# Mutating an antibody Fv against a plasmid stabilization protein

The target is a plasmid stabilization protein from the Chryseobacterium group, or possibly one domain of it: MAFKIIISDEAKADLEHSYLYYKTKVNKKIADNFFKDFKSSLNTISKNPYFKIWFEDFHGKLMKKYPFLIFYTIDKNAGIIVVSRVFHTSKNPEKYP

The starting binder is an antibody Fv, with a heavy chain (HC) and a light chain (LC): VH: EVQLQESGPSLVKPSQTLSLTCSVTGDSVSSKSQSWIRKFPGNKLEYMGYISSEGNTAYHPSLKSRISITRDTSKNQHYLQLSSVTTEDTATYYCANNMLKYWGEGTLVTVSA VL: DIVLTQSPATLSVTPGDSVSLSCRASQSVIEFLHWYQQKSHESPRLLIKYANTLESGIPSRFSGSGSGTDFTLSINSVETEDFGMYFCQQSSQPPATFGGGTKLEIK

Predicted structure:
Amino acid sequence: MAFKIIISDEAKADLEHSYLYYKTKVNKKIADNFFKDFKSSLNTISKNPYFKIWFEDFHGKLMKKYPFLIFYTIDKNAGIIVVSRVFHTSKNPEKYP
Amino acid sequence: EVQLQESGPSLVKPSQTLSLTCSVTGDSVSSKSQSWIRKFPGNKLEYMGYISSEGNTAYHPSLKSRISITRDTSKNQHYLQLSSVTTEDTATYYCANNMLKYWGEGTLVTVSA
Amino acid sequence: DIVLTQSPATLSVTPGDSVSLSCRASQSVIEFLHWYQQKSHESPRLLIKYANTLESGIPSRFSGSGSGTDFTLSINSVETEDFGMYFCQQSSQPPATFGGGTKLEIK
Repeated sequence: MAFKIIISDEAKADLEHSYLYYKTKVNKKIADNFFKDFKSSLNTISKNPYFKIWFEDFHGKLMKKYPFLIFYTIDKNAGIIVVSRVFHTSKNPEKYP
Repeated sequence: EVQLQESGPSLVKPSQTLSLTCSVTGDSVSSKSQSWIRKFPGNKLEYMGYISSEGNTAYHPSLKSRISITRDTSKNQHYLQLSSVTTEDTATYYCANNMLKYWGEGTLVTVSA
Repeated sequence: DIVLTQSPATLSVTPGDSVSLSCRASQSVIEFLHWYQQKSHESPRLLIKYANTLESGIPSRFSGSGSGTDFTLSINSVETEDFGMYFCQQSSQPPATFGGGTKLEIK
């Protein structure tokens, strides 16, 4: 059963910052692939959101190709997942495609 | 307005079980995680553990064999039990919730013969 | 366990000074680093969450920076109400841990 995904304003800002970083520091193709990896990870989360409990009510799912953590909460009763933040897991994203 | 208040004995004998209650108003204990923190003499803070909104618990590894955190949604309370206490468990105990955003006033518990 | 090392242990300042408090983690905590203030006879108060996000109701003279292992809490123009203890706390890996604290005191 798939959950509805809501992306918070903070997570949208996180994504925009990282997309622009890749676009300006590498190229548009790498930035687009970053967003594609994010979308694929959301699809996985929506189907089975019970990945590692990170802290208290928060869960985390690492993106497959980019070094980012999707940090989210689950509202079981509403069938909703809220993506709270999207954090880079290292200081040097230039190490990744 | 979310408010938390600890209650329980201020003096506990060694080897007994320390039992504390956190009473919550302004929000449900099942809507956010509920946690316990203690402050030792000398200002050292220790995160003891939590019970999540879904009822999942996680405990500090050094306490795992002695600690239990539970809740009662009908009373809007959550509880700390710490068994087999020693004088090293003397501390000010705080309840908190919502990623440690809201804290109780704290209650000093002394473990002494 | 992730060890958080706060420095200095004590910082003596005059109101109006600007200060920086350091928190260093023994391994990366990403941005899962939070700052608390505890005044005498009070409970801790959350100031900064996720390294740099100011909690609602906290004065803008407080700010946070850093990621990974090195983090800083800055107070621009210290006020008399700011004296007390400051703790960092990580929530990246269980168990969550606190730093040893920095005492901010009047010179």

Residues are numbered sequentially along each chain, not by an antibody scheme. Binder residues carry HC or LC, and all others belong to the target. Every structure and outcome here is a computed prediction that no experiment has verified.

The site combines a loop running through Trp54, Phe55, Glu56, Asp57 and Phe58 with strand residues Leu69, Phe71 and Phe87 and nearby Thr89. The HC mainly meets the acidic pair, the LC covers much of the aromatic surface, and both touch Phe55. Each round mutates the baseline, the best design so far, and is compared with it.

## Round 1: LC S92A

Is LC S92A predicted to give a better, worse or equivalent binder? An equivalent one, so the baseline stays.

LC Ser92, in CDR-L3, only grazes Trp54, and alanine does the same. The serine hydroxyl appears to contribute little here.

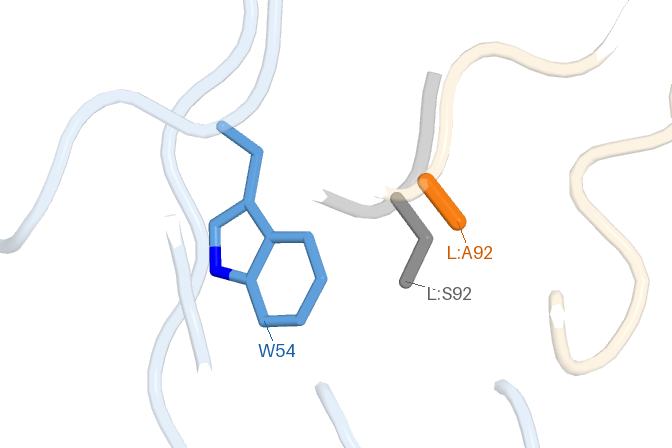
LC S92A beside Trp54, with the old side chain gray, the new one orange and target residues blue, as in all the close-ups. In every panel, a dashed line is a polar contact in that particular model; some don't hold up in repeat predictions, and the text doesn't count them.

## Round 2: HC S33L and LC Y50F

Do HC S33L and LC Y50F add up to a predicted gain, loss or wash? A large loss, and neither is kept.

HC Ser33, in CDR-H1, lies against Glu56 and hydrogen-bonds to it, while its backbone bonds to Asp57. LC Tyr50, in CDR-L2, rests on Phe71 and Phe87. The variant cannot be placed reliably on the target. Leucine may crowd the acidic loop, but this pair cannot separate the two mutations.

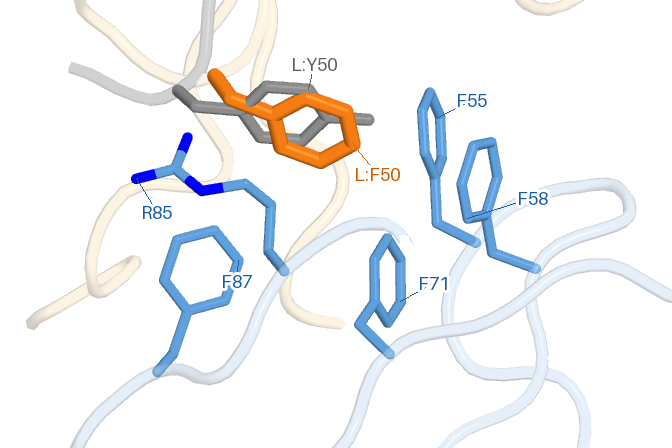
LC Y50F with Phe55, Phe58, Phe71, Arg85 and Phe87.

## Round 3: HC S33I

Might the HC S33I variant be expected to bind more poorly? Yes, far more poorly, so it is dropped.

This time HC Ser33 changes alone, and again no dependable complex emerges. Isoleucine puts a branched hydrocarbon where a small side chain fits against Glu56. Its bulk plausibly pushes the loop away, which could also disrupt the backbone bond to Asp57.

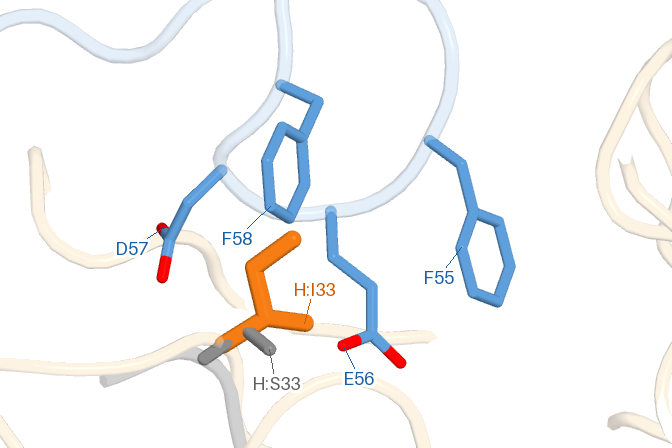
HC S33I laid onto the earlier design's pose, near Phe55, Glu56, Asp57 and Phe58.

## Round 4: LC Y50W

How does LC Y50W change predicted affinity? It probably leaves it unchanged, and tyrosine stays.

Tryptophan keeps the contacts with Phe71 and Phe87 and also reaches Phe58 and Arg85. There seems to be room for a larger ring, but touching more of the target brings no clear benefit.

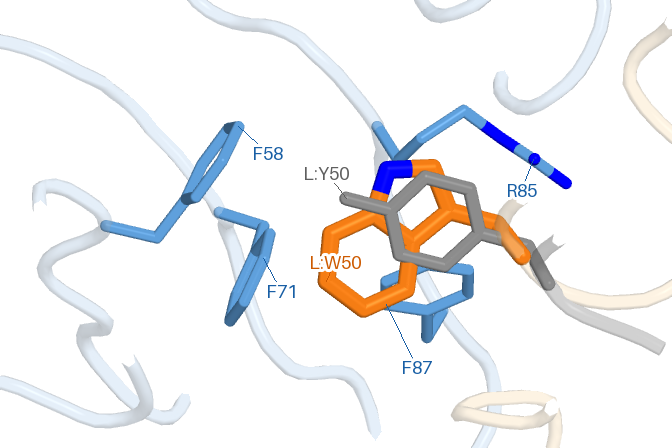
LC Y50W among Phe58, Phe71, Arg85 and Phe87.

## Round 5: HC Y50F

Does HC Y50F model as a better, worse or equivalent binder? A much worse one, so the baseline holds.

HC Tyr50, in CDR-H2, leans against Glu56 and hydrogen-bonds to its backbone. Phenylalanine lacks only the hydroxyl, yet the binding pose becomes uncertain. That polar group probably helps position the target loop.

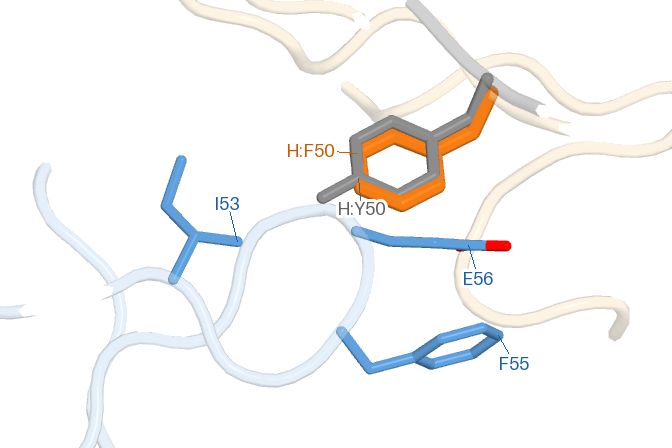
HC Y50F beside Ile53, Phe55 and Glu56.

## Round 6: HC M99F and LC F32L

Are HC M99F and LC F32L together a gain, loss or wash in the model? A wash, and the pair is not adopted.

In CDR-H3, HC Phe99 retains methionine's contacts with Phe55 and Phe58 and its backbone bond to Glu56, but no longer packs against Glu56. In CDR-L1, LC Leu32 keeps Trp54, Phe71 and Phe87 while giving up Leu69. Elsewhere, LC Ile30 gains Trp54 and LC Tyr50 gains Arg85. The mutations could each be neutral, or they could offset one another.

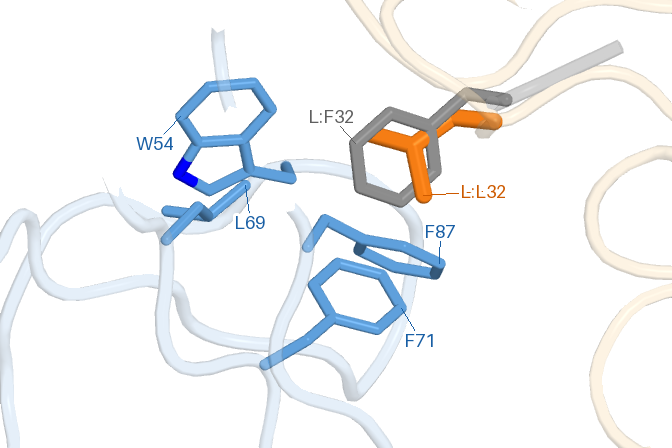
LC F32L among Trp54, Leu69, Phe71 and Phe87.

## Round 7: HC Y50F and HC N56L

Should we expect poorer binding with HC Y50F and HC N56L? Yes, much poorer, and both are discarded.

HC Asn56, in CDR-H2, only brushes Ile53. Leucine could in principle suit that hydrophobic neighbor, but the variant has no trustworthy pose. Removing the HC Tyr50 hydroxyl has this effect by itself, so we learn only that leucine does not rescue it.

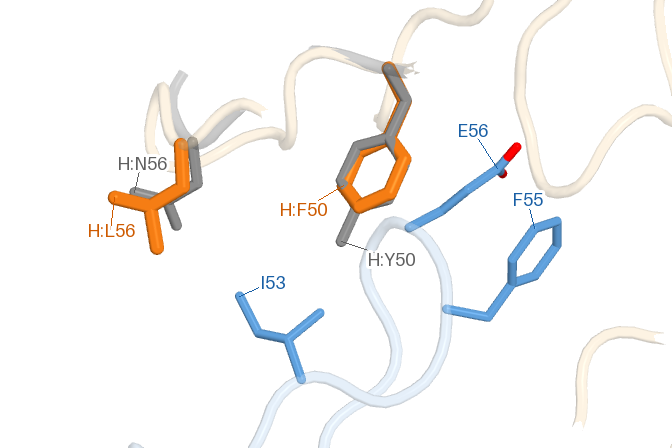
HC Y50F and HC N56L near Ile53, Phe55 and Glu56.

## Round 8: LC P94Q

What does LC P94Q do to predicted affinity? It probably raises it, and this variant becomes the baseline.

LC Pro94, in CDR-L3, has no consistent contact with the target, and glutamine just reaches Trp54. So light a touch hardly explains the gain. Replacing the rigid proline may let the loop settle more favorably.

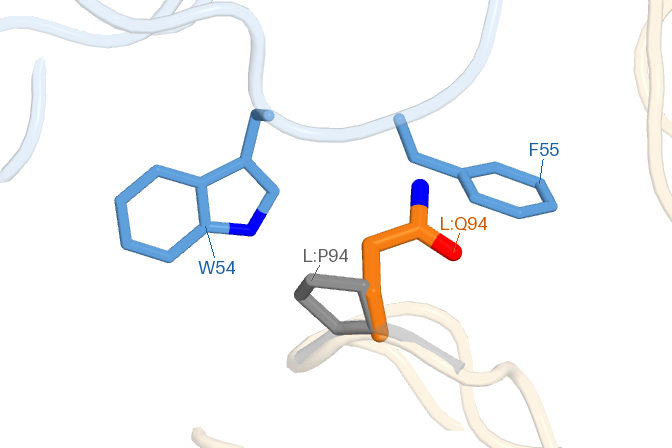
LC P94Q near Trp54 and Phe55.

## Round 9: LC F32Y and LC S92T

Do LC F32Y and LC S92T make the predicted binder better, worse or equivalent? Far worse, so neither is carried forward.

LC Phe32 sits among Trp54, Leu69, Phe71 and Phe87, while LC Ser92 skims Trp54. With both changed, the model finds no convincing arrangement. Tyrosine may force a hydroxyl into a hydrophobic patch, or threonine's extra methyl may crowd CDR-L3. Either could be responsible.

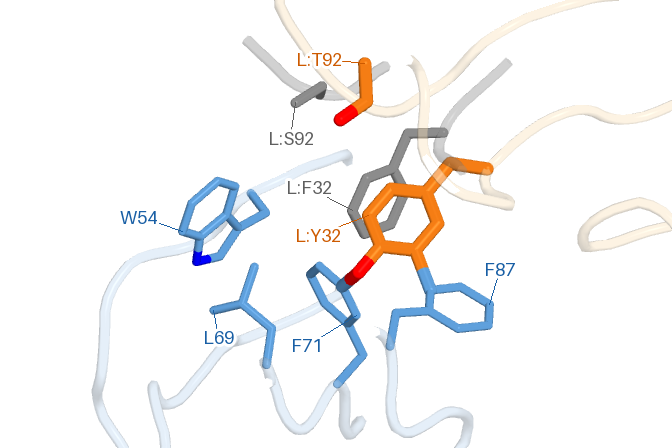
LC F32Y and LC S92T with Trp54, Leu69, Phe71 and Phe87.

## Round 10: LC F32L

On its own, is LC F32L a predicted gain, loss or wash? A gain, and it joins LC P94Q in the baseline.

Leucine stays against Trp54, Phe71 and Phe87 but loses Leu69, and HC Met99 stops packing against Glu56. These losses do not explain the improvement, though a smaller hydrophobic side chain may fit the aromatic cluster more comfortably. HC M99F might have masked this benefit in round 6, but that design also lacked LC P94Q.

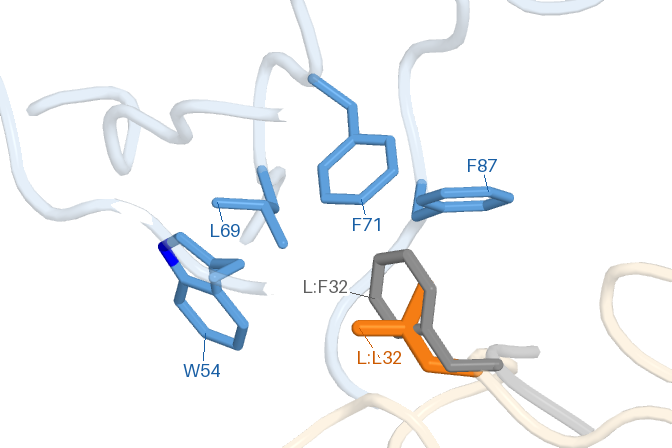
LC F32L against Trp54, Leu69, Phe71 and Phe87.

## Round 11: HC M99D

Might HC M99D be expected to weaken binding? Yes, weaker binding is predicted, and methionine stays.

Aspartate preserves the backbone bond to Glu56 and the contact with Phe58, but loses Phe55 and brings a negative charge close to Glu56 and Asp57. Repulsion and reduced hydrophobic contact probably outweigh the hydrogen bonds gained elsewhere, from HC Ser33 and HC Ser35 to Glu56 and from HC Glu54 to His59.

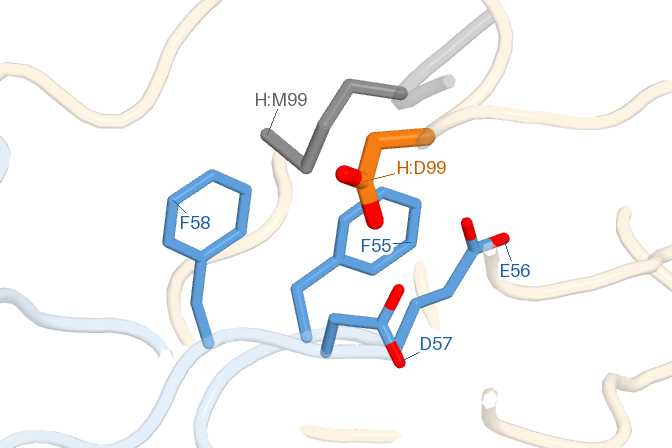
HC M99D beside Phe55, Glu56, Asp57 and Phe58.

## Round 12: HC S33A and HC Q34S

How do HC S33A and HC Q34S affect modelled affinity? They probably raise it, and both enter the baseline.

Going into this round, HC Ser33 no longer hydrogen-bonds to Glu56. Alanine preserves what remains, the packing against Glu56 and the backbone bond to Asp57. Neither glutamine nor serine at HC position 34 makes lasting contact with the target. The contacts leave the gain unexplained, and neither mutation can be credited alone.

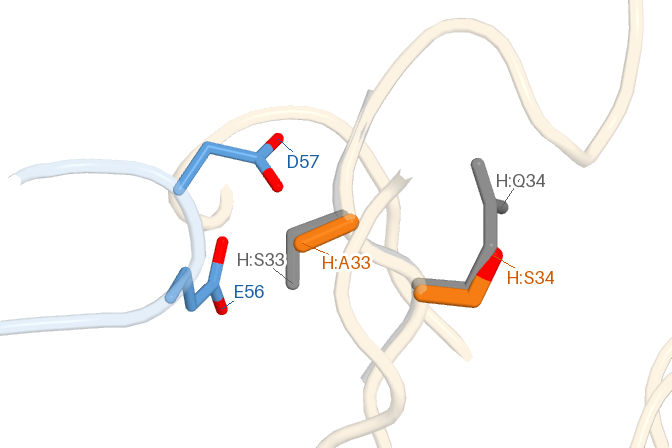
HC S33A and HC Q34S near Glu56 and Asp57.

## Round 13: HC A33V and LC E31A

With HC A33V and LC E31A, is the binder expected to be better, worse or equivalent? Much worse, so the baseline stands.

HC Ala33 fits against the acidic loop, and LC Glu31, in CDR-L1, lies along Phe87. The double mutant yields no reliable pose. Valine branches close to the backbone, like the isoleucine of round 3, so crowding is a reasonable suspicion. Shortening LC Glu31 could also contribute.

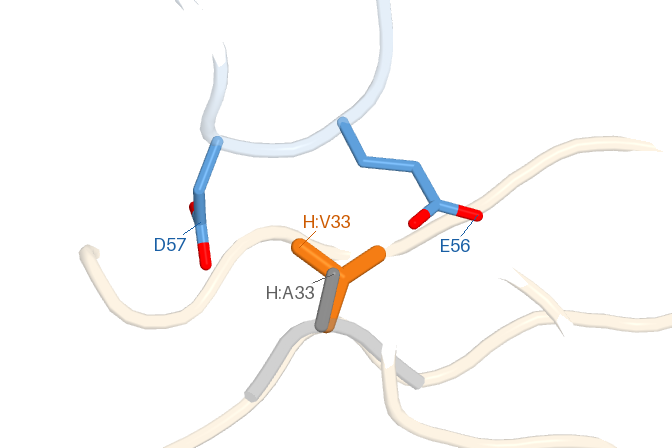
HC A33V beside Glu56 and Asp57.

## Round 14: LC I30T

Does LC I30T come out as a predicted gain, loss or wash? A large loss, and isoleucine is retained.

In the baseline, LC Ile30 in CDR-L1 touches both Trp54 and Thr89. The shorter, more polar threonine keeps only Thr89, and a new hydrogen bond from HC Ser35 to Glu56 does not compensate. Hydrophobic cover for Trp54 appears to matter.

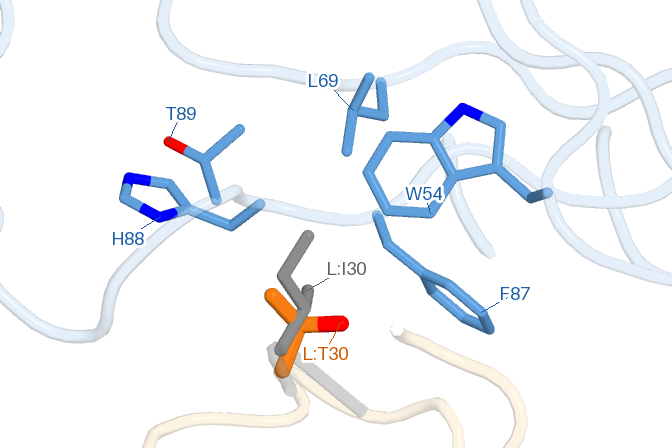
LC I30T with Trp54, Leu69, Phe87, His88 and Thr89.

## Round 15: HC S35R and LC T53I

Is poorer binding expected from HC S35R and LC T53I? Yes, far poorer, and both are set aside.

HC Ser35, in CDR-H1, makes glancing contact with Glu56, as LC Thr53, in CDR-L2, does with Arg85. After mutation, the model cannot dock the binder with confidence. Arginine complements glutamate in charge but may be too large for this spot. The isoleucine's share of the loss is unknown.

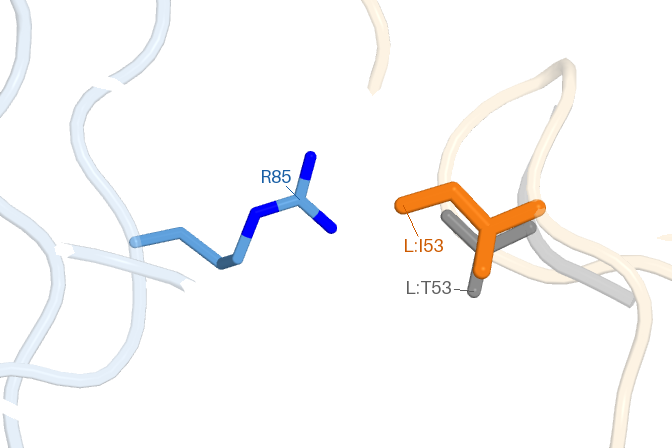
LC T53I laid onto the earlier design's pose, near Arg85.

## Round 16: LC Y50A

How does LC Y50A alter predicted affinity? Probably very little, so the baseline keeps tyrosine.

Alanine still touches Phe87 but loses Phe71, while LC Leu32 picks up Phe58. Since both tryptophan and alanine are tolerated, this position seems to demand no particular size. That also makes HC S33L the likelier cause of the loss in round 2.

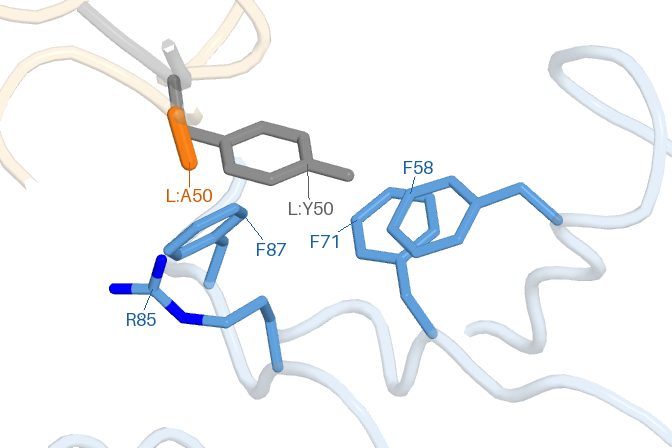
LC Y50A with Phe58, Phe71, Arg85 and Phe87.

## Round 17: HC S52K

Is HC S52K computed to bind better, worse or equivalently? Worse, and it is not kept.

HC Ser52, in CDR-H2, sits at the fringe of Glu56 and Asp57. Lysine pairs with neither acid and instead hydrogen-bonds to His59. Elsewhere, HC Ser35 bonds to Glu56, HC Leu100 meets Phe55, and LC Gln94 bonds to the Ile53 backbone. These additions do not account for the decline, though accommodating the long side chain may carry a cost.

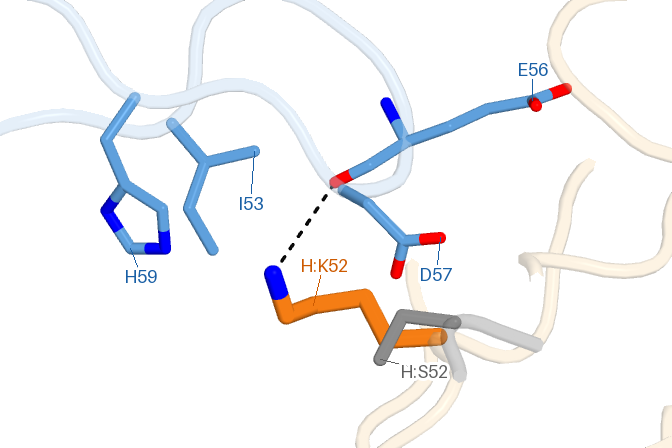
HC S52K near Ile53, Glu56, Asp57 and His59.

## Round 18: HC S53E

Is HC S53E a gain, loss or wash for predicted binding? A large loss, so serine remains.

HC Ser53, in CDR-H2, hydrogen-bonds to Asp57 through both its backbone and its side chain. Glutamate keeps only the backbone bond. Replacing a hydroxyl donor with a negative charge beside an aspartate probably explains the penalty.

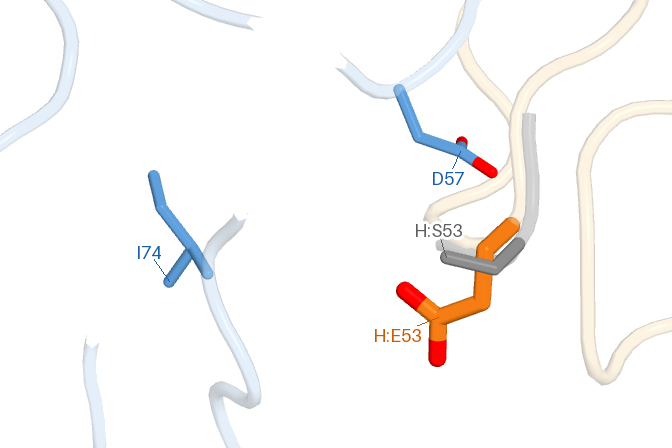
HC S53E with Asp57 and Ile74.

## The resulting design

The best design comes from round 12 and carries HC S33A, HC Q34S, LC F32L and LC P94Q. It is predicted to bind far better than the starting Fv, with a confidently modelled interface.

Its sequence is: VH: EVQLQESGPSLVKPSQTLSLTCSVTGDSVSSKASSWIRKFPGNKLEYMGYISSEGNTAYHPSLKSRISITRDTSKNQHYLQLSSVTTEDTATYYCANNMLKYWGEGTLVTVSA VL: DIVLTQSPATLSVTPGDSVSLSCRASQSVIELLHWYQQKSHESPRLLIKYANTLESGIPSRFSGSGSGTDFTLSINSVETEDFGMYFCQQSSQQPATFGGGTKLEIK

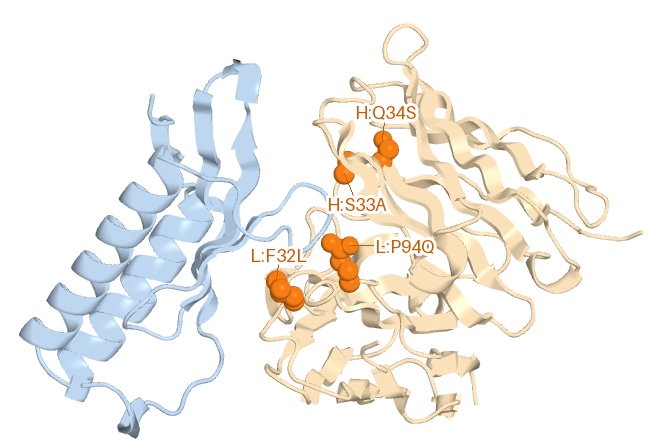
The whole final complex, with the target pale blue, the binder pale orange and side chains that differ from the start as orange spheres.

## What the target wants

At Glu56 and Asp57, the predictions favor small side chains and well-placed hydrogen bonds. That means alanine or serine at HC position 33, serine at HC position 53, and HC Tyr47 bonding to Glu56, although that framework residue is never varied. Tyrosine is favored over phenylalanine at HC position 50, even though its hydrogen bond is absent from the final model.

The aromatic surface favors hydrophobic partners: HC Met99 against Phe55 and Phe58, LC Ile30 against Trp54, and LC Leu32 among Trp54, Phe71 and Phe87. LC Ser91 and LC Ala96 also meet Phe55, but go untested. Glutamine is preferred to proline at LC position 94, while LC position 50 accepts large or small side chains.

The predictions argue against bulk at HC position 33, acids at HC positions 53 and 99, and a shorter, polar residue at LC position 30. Neither design that adds a positive charge near the acidic loop improves, and extra contacts alone are a poor guide to predicted affinity.